Changing a nanobody's interface with a thioesterase-like protein

The target is a fluoroacetyl-CoA-specific thioesterase-like domain-containing protein.

Target sequence: MSRLRPGLVGEVEAEVTEGMLAPGGRRVLSTPSMIGLMEGASTRAVDHLLPEGWLTVGYLVNVRHLAAAPLGSRVRARAELIEADGRRLVFRVEAWQGDKKLGEGIHERRIVELRRFLERAGGQ

Starting nanobody, numbered sequentially along the chain: EVQLVESGGGQVETGGSLRLSCQASGSILVIQLMAWFRQRPGKEREFVATIKAARGTVTYGSSVKGRFTISRDNAKSTVYLQMNSLKPEDTAVYYCYAFYGRSPSWGQGTQVTVSS

Predicted complex (target, then binder):
């Protein structure tokens, strides 16, 4: 059985596209999209270590959006697992454009059973 | 956001084959898994097949195992459902599904009709 331990790191790098922009016609990375990149980095830190039939789902997001990143810029999210307690995972998350910090905070995920998750997604 | 576009649906005779495609766009690097669901006439939407992003692990619903194959082409950001040995019971609207972060994305659905 694999053990998830603090110190695992995941990263996602992406270009800011039209579908990632803030509402209201502003041409900058939206807060929800920044959070999505942070969640993606978190899953890349741990998902490959889970047993078959399991995945993680987002549970808590507590982040600050500190700076804007314009359309077309390259941004990077980084997540570090800082606590693993049963099915509860806690990550420190950050997002960057070069050396400019775009955001930071805490993200929690829960390990859940894939079949039950998919059944809820389809059938409710 | 992730957008999903399905194609490949249609009408086919019992025993025939179809291949469904689902092209993903947008924030595709954050997708944890992609899947196919279907809704048969008068039934609730049900899971058909899934492929995890991490290791490409696949899982199938019991009614399609052995007949359907899910696969992906990362270069095209596309997931496929190869449906062989089709039966009238496979008649349904088939939906592409992507899960990332807190929200799923669903495709618009594509109709598959299997005639006797």
């Amino acid at each position: 059985m694999s053990r998830l331990r603090p110190g695992l790191v995941g990263e996602v790098e992406a270009e800011v596209t039209e579908g990632m922009l803030a509402p209201g016609g502003r041409r900058v990375l939206s807060t929800p999209s920044m959070i999505g990149l942070m969640e993606g980095a978190s899953t890349r830190a741990v998902d490959h270590l889970l047993p078959e039939g399991w995945l993680t789902v987002g549970y808590l997001v507590n982040v600050r959006h500190l700076a804007a990143a314009p359309l077309g810029s390259r941004v990077r999210a980084r997540a570090e697992l800082i606590e693993a307690d049963g099915r509860r995972l806690v990550f420190r998350v950050e997002a960057w454009q070069g050396d400019k910090k775009l955001g930071e905070g805490i993200h929690e995920r829960r390990i859940v059973e894939l079949r039950r998750f998919l059944e809820r997604a389809g059938g409710q | 956001e992730v957008q999903l576009v399905e194609s490949g649906g249609g009408q086919v005779e019992t025993g025939g084959s179809l291949r469904l495609s689902c092209q993903a766009s947008g924030s595709i690097l954050v997708i944890q898994l992609m899947a196919w669901f279907r809704q048969r006439p008068g039934k609730e939407r049900e899971f058909v097949a899934t492929i995890k992003a991490a290791r490409g692990t696949v899982t199938y619903g019991s009614s399609v195992k052995g007949r359907f194959t899910i696969s992906r082409d990362n270069a095209k950001s596309t997931v496929y459902l190869q449906m062989n040995s089709l039966k009238p019971e496979d008649t349904a609207v088939y939906y592409c599904y992507a899960f990332y972060g807190r929200s799923p994305s669903w495709g618009q659905g594509t109709q598959v009709t299997v005639s006797s």

All structures and outcomes described here are model predictions, and none has been measured.

Step 1 changes the binder by T59Q + Y97F, and the result outperforms the starting design in silico. In CDR2, T59 only grazes target L114, whereas the longer glutamine rests against it, as binder K52 now does too. In CDR3, Y97 lies against target A121; without the hydroxyl, the ring also meets target F117. Fuller coverage of this nonpolar patch may explain the gain, though neither change is tested alone. Both pass into the incumbent, the best design so far.

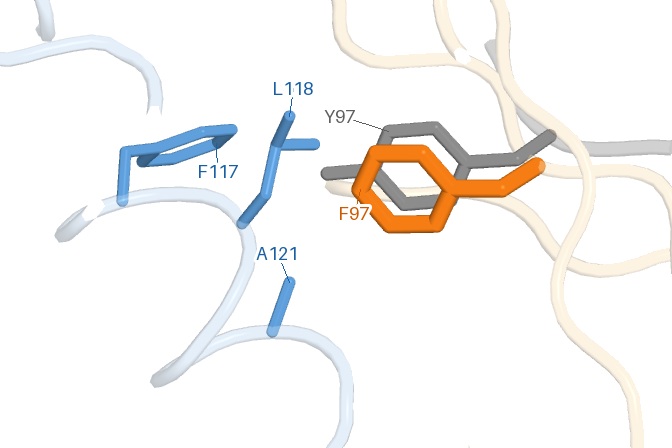
Y97F near target F117, L118 and A121, with the old side chain gray, the new one orange and target residues blue. Each close-up shows one of several predicted models, with close polar atoms joined by dashes; the text follows the consensus of the predictions, so the two can differ.

Step 2, Q32H + A54T + F99M + R102F, gives a far poorer predicted binder. The amide of CDR1 residue Q32 hydrogen-bonds to target D47, T56 and R109; histidine loses these bonds and retains only contact with target T43. In CDR3, F99 spans target L55, V57 and F117, but methionine reaches only F117. Binder F102 gives up a salt bridge to target E39, while binder T54 gains a hydrogen bond to target D47. The losses at 32 and 99 are plausible causes, and the incumbent stays.

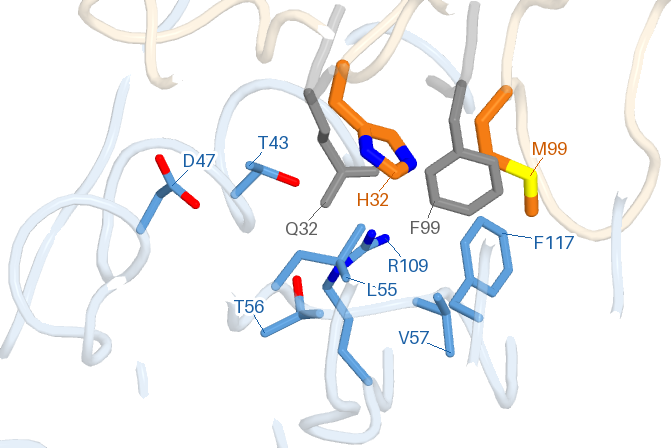
Q32H and F99M with target T43, D47, L55, T56, V57, R109 and F117.

Step 3 tries I28L + L33H + R102Y, and predicted affinity is much lower. No reliable bound arrangement emerges, so only the old contacts offer clues. In CDR1, I28 has no consistent target partner, while L33 sits against target F117, a nonpolar neighbor that may suit histidine poorly. Tyrosine at binder position 102 also removes the charge that pairs with target E39. The set is discarded.

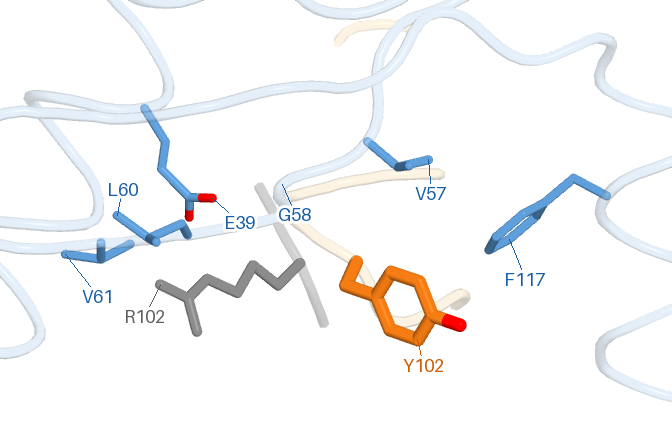
R102Y among target E39, V57, G58, L60, V61 and F117.

Step 4, I28T + L33W, underperforms the incumbent by a wide margin in silico. Again the binder cannot be placed with confidence. Tryptophan may be too bulky for the space that binder L33 occupies beside target F117. Alternatively, binder I28 may help shape CDR1 without touching the target. Neither change is kept.

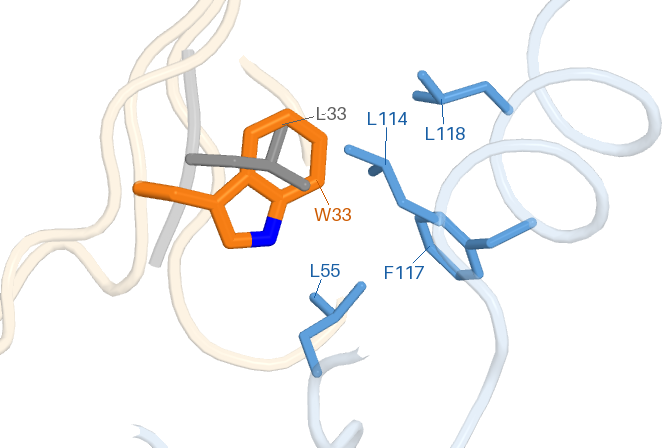
L33W beside target L55, L114, F117 and L118.

In step 5, I28L + T57Y + F99I + G101F is computed to be strongly unfavorable. The position of the binder is uncertain here as well. Its G101 lies at the edge of target E39, G58 and R109, where a phenyl ring could crowd the CDR3 backbone, and isoleucine at 99 lacks the broad face of phenylalanine. Binder T57 only brushes target E52 in the incumbent, which says little about tyrosine there. All four changes are dropped.

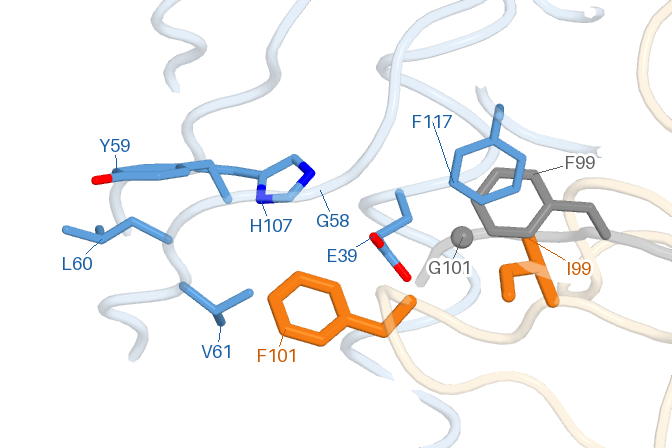
G101F and F99I with target E39, G58, Y59, L60, V61, H107 and F117.

Step 6 introduces V30L + T50L and is far inferior by the score. In CDR1, V30 nestles against target G40 and R44, whereas leucine shifts to G36 and L37. In CDR2, T50 contacts target L118, and leucine adds L114, but binder K52 loses its own contact with L114. The larger side chains may be disturbing a close fit, showing that new nonpolar contacts need not help. The incumbent stands.

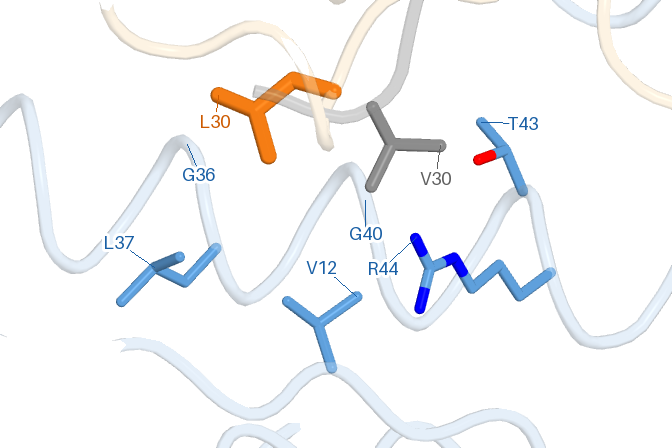
V30L near target V12, G36, L37, G40, T43 and R44.

Step 7 changes the same positions by V30D + T50S, and predicted affinity is lower. Binder D30 merely skims target G36 and G40, with no salt bridge to nearby target R44. Binder S50, lacking threonine's methyl group, makes only glancing contact with target L114 and L118. Both sites appear to need some nonpolar bulk of the right shape, so V30 and T50 remain.

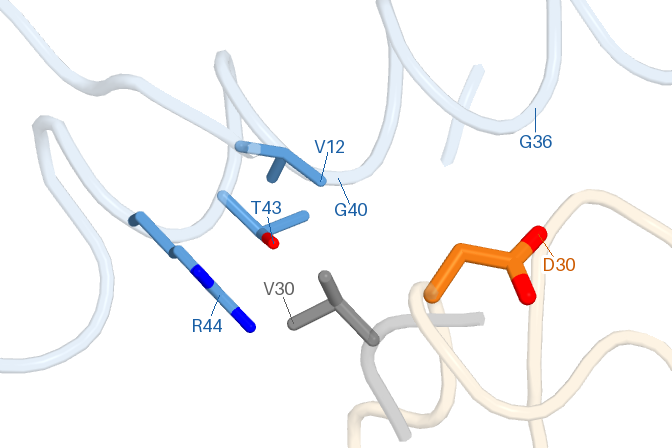
V30D near target V12, G36, G40, T43 and R44.

Step 8 makes the single change R102S, which yields a better predicted binder. The CDR3 arginine forms a salt bridge with target E39 and leans on target G58. Serine replaces these with a hydrogen bond to E39, and binder V30 gains contact with target V12. The gain belongs to this change, and suggests that a short polar group serves E39 better than a long, flexible, charged one. S102 joins the incumbent.

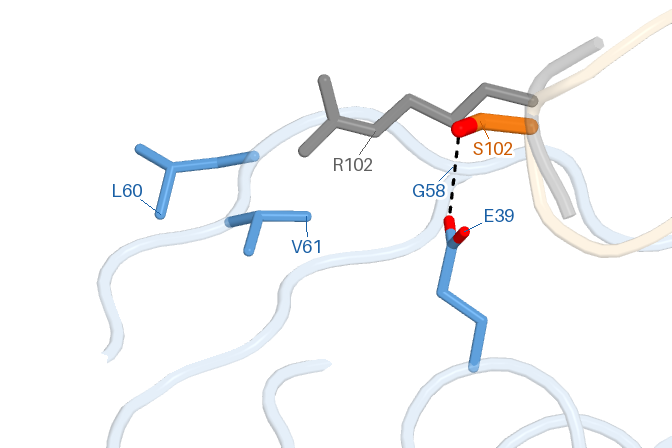
R102S with target E39, G58, L60 and V61.

Step 9, A54L + F99L, is computed to be highly unfavorable. Like methionine before it, leucine at binder position 99 keeps target F117 but loses L55 and V57. In CDR2, the enlarged residue 54 moves from target D47 and H48 to R44 and D47. Some polar contacts appear, including a salt bridge from binder K52 to target D47, but binder Q32 loses its bond to D47 and the G101 backbone loses its bond to target R109. Either change could be responsible, and both are rejected.

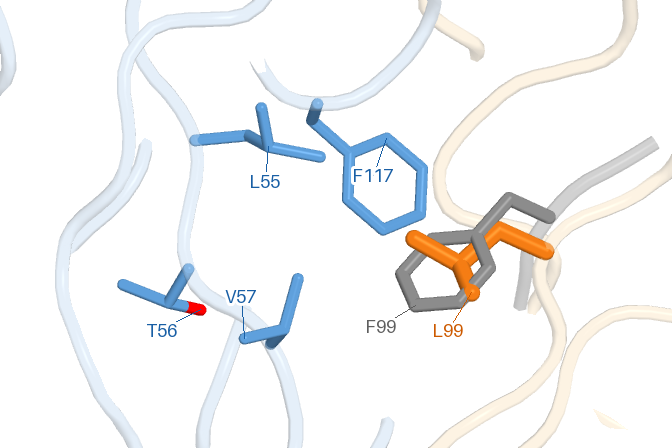
F99L against target L55, T56, V57 and F117.

With V30T + L33W + F99R, step 10 falls far below the incumbent by the score. No dependable model of the complex results. Arginine at binder position 99 would bring a charge to nonpolar target L55, V57 and F117, and tryptophan at 33 repeats the possible crowding of step 4. Threonine at 30 makes polar a side chain that lies against target V12, G40 and R44. None is carried forward.

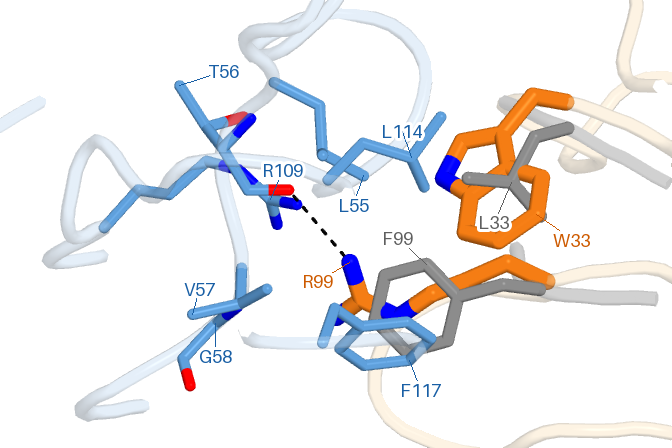
F99R and L33W with target L55, T56, V57, G58, R109, L114 and F117.

Step 11 combines L29I + R55N + F97K and is a much poorer predicted binder. In CDR1, L29 rests on target G36 and L37, but isoleucine finds no lasting contact. Binder residue 55 grazes target H48 both before and after. Lysine at binder position 97 hydrogen-bonds to the backbone of target A121, yet gives up the ring's contact with F117 and A121, probably a poor trade on a nonpolar surface. Binder G101 again loses its bond to target R109. The incumbent is retained.

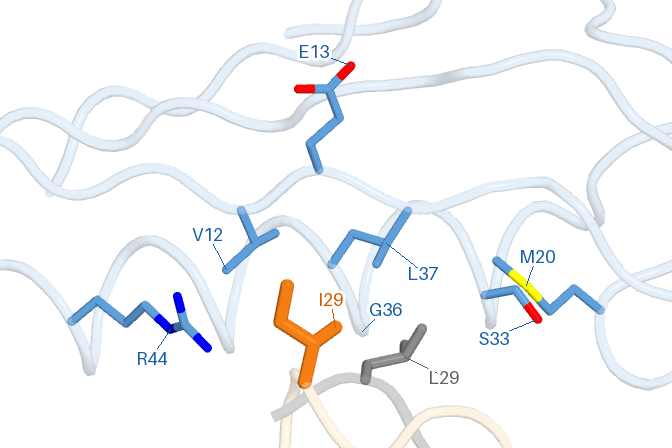
L29I near target V12, E13, M20, S33, G36, L37 and R44.

Step 12, S27P + F97Y + S102V, underperforms in silico. Proline in CDR1 keeps serine's contact with target M20 and adds G19, while binder Y97 keeps target A121 but loses F117. Valine at binder position 102 touches target G58 and has no hydroxyl to offer E39, and the bond from binder G101 to target R109 disappears. Weaker polar anchoring of CDR3 is a reasonable explanation, though unproven. The changes are set aside.

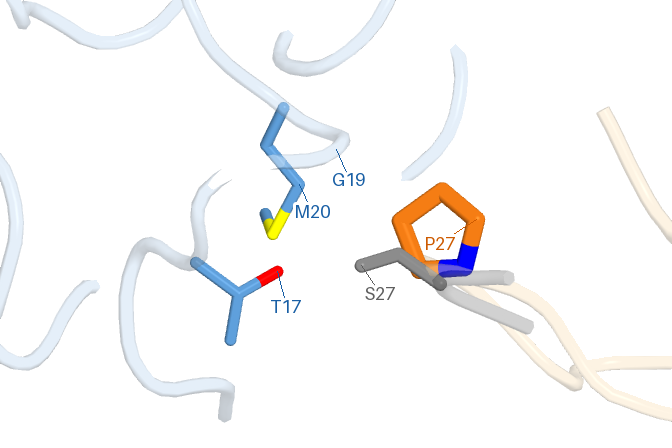
S27P beside target T17, G19 and M20.

In step 13, L29D + Q59T leaves predicted affinity about the same. Binder D29 gives up leucine's contact with target G36 and L37, while its backbone hydrogen-bonds to target R44. Binder T59 draws back from target L114, and K52 loses that contact too. Unless their effects cancel, neither leucine at 29 nor glutamine at 59 seems essential. The incumbent keeps its place.

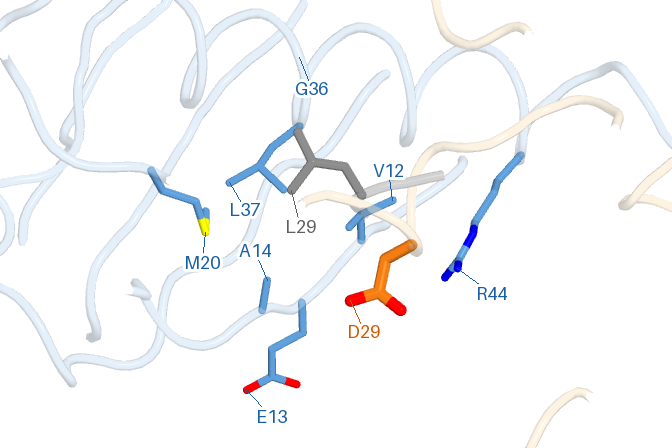
L29D with target V12, E13, A14, M20, G36, L37 and R44.

Step 14 applies L29N + V30I + R55K + F97Y and is superior by the score. In place of leucine's nonpolar contacts, binder N29 hydrogen-bonds to the backbone of target E13, and its own backbone bonds to target R44. Binder I30 keeps target G40 but leaves V12 and R44, and Y97 loses target F117. Binder K55 hydrogen-bonds to the backbone of target H48, which arginine only brushed, although it sits near the like charge of target R3. The new hydrogen bonds may outweigh these costs, but no single change can take the credit. All four enter the incumbent.

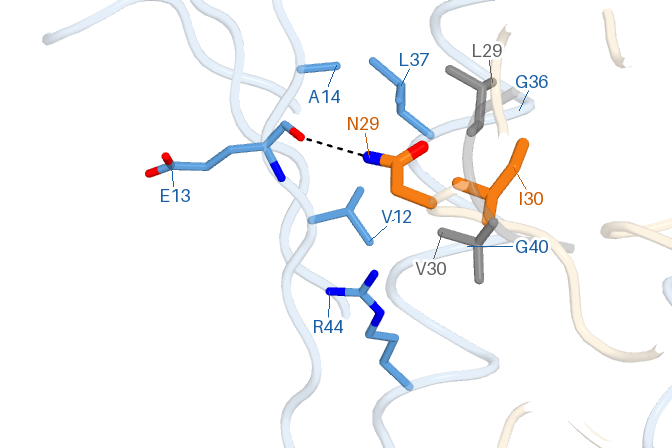
V30I and L29N among target V12, E13, A14, G36, L37, G40 and R44.

Step 15, K52M + Q59T + P104S, raises predicted affinity. In CDR2, methionine gives up lysine's hydrogen bond to the backbone of target W54 but stays against L114, a nonpolar partner that may prefer an uncharged neighbor. Binder T59 withdraws to the fringe of L114, and CDR3 position 104 has no stable contact before or after. Elsewhere, binder I30 gains target G36, Y97 regains target F117, and the S102 backbone bonds to target E39. This hints at a small resettling of the loops, whose cause the contacts do not reveal. The design becomes the incumbent.

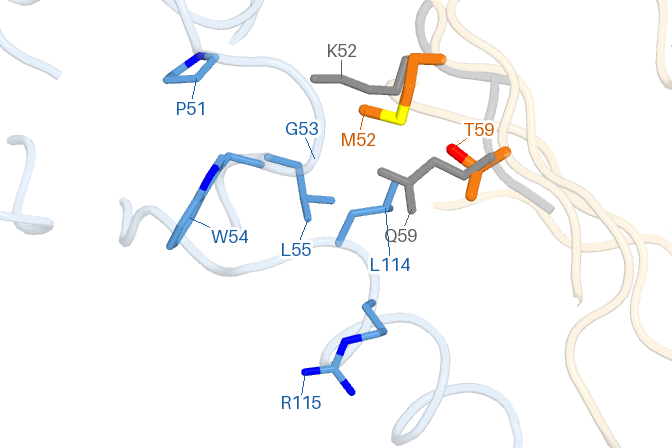
K52M and Q59T near target P51, G53, W54, L55, L114 and R115.

Step 16, N29V + T57S, is roughly level with the incumbent by the score. Valine at binder position 29 loses the hydrogen bond to target E13 but preserves the backbone bond to R44. Serine at binder position 57 loosens contact with target E52, while I30 picks up target L37. The lost contacts appear dispensable or compensated, and neither change is adopted.

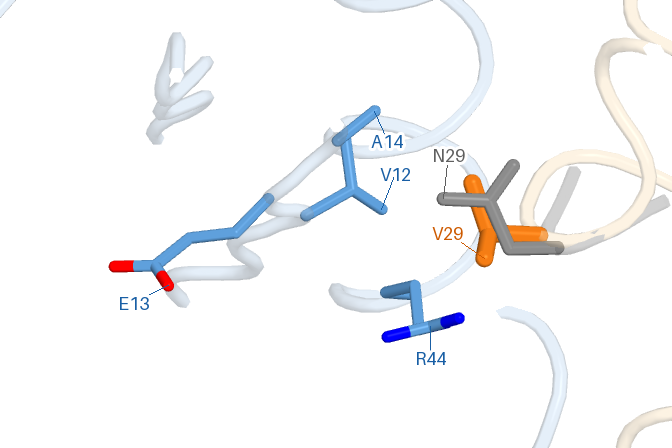
N29V with target V12, E13, A14 and R44.

The best design overall comes from step 15. It is a far better predicted binder than the start, and its interface is modelled with confidence. It carries L29N + V30I + K52M + R55K + R102S + P104S, with positions 59 and 97 back at their original residues.

Final nanobody: EVQLVESGGGQVETGGSLRLSCQASGSINIIQLMAWFRQRPGKEREFVATIMAAKGTVTYGSSVKGRFTISRDNAKSTVYLQMNSLKPEDTAVYYCYAFYGSSSSWGQGTQVTVSS

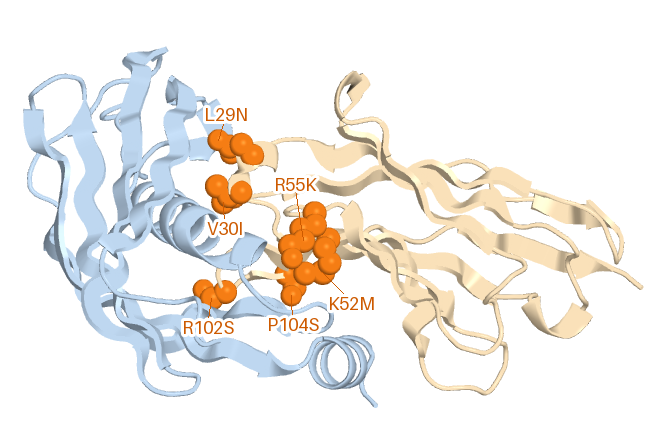
The final complex, with the target pale blue, the binder pale orange and side chains that differ from the start as orange spheres.

Against this target, the predictions favor nonpolar cover for the helical patch of L114, F117, L118 and A121. The binder supplies it through framework F37, F47 and W106, together with T50, M52, leucine at 33 and phenylalanine or tyrosine at 97. Phenylalanine at 99 extends the cover to target L55 and V57. Every design that replaces L33 or F99 fares much worse, though always with other changes present.

Around this patch, the predictions favor well-placed hydrogen bonds: binder Q32 to target D47, T56 and R109, the G101 backbone to target G58 and R109, and a small serine at 102 to target E39. Only that serine's benefit is isolated. Valine or isoleucine suits binder position 30, opposite target G40, and alanine suits 54, beside target D47 and H48. Positions 29 and 59 are more forgiving. The computed results argue against added bulk at 33, 50, 54 or 101, against charge at 30, 97 or 99, and against side chains at 102 that cannot bond to target E39.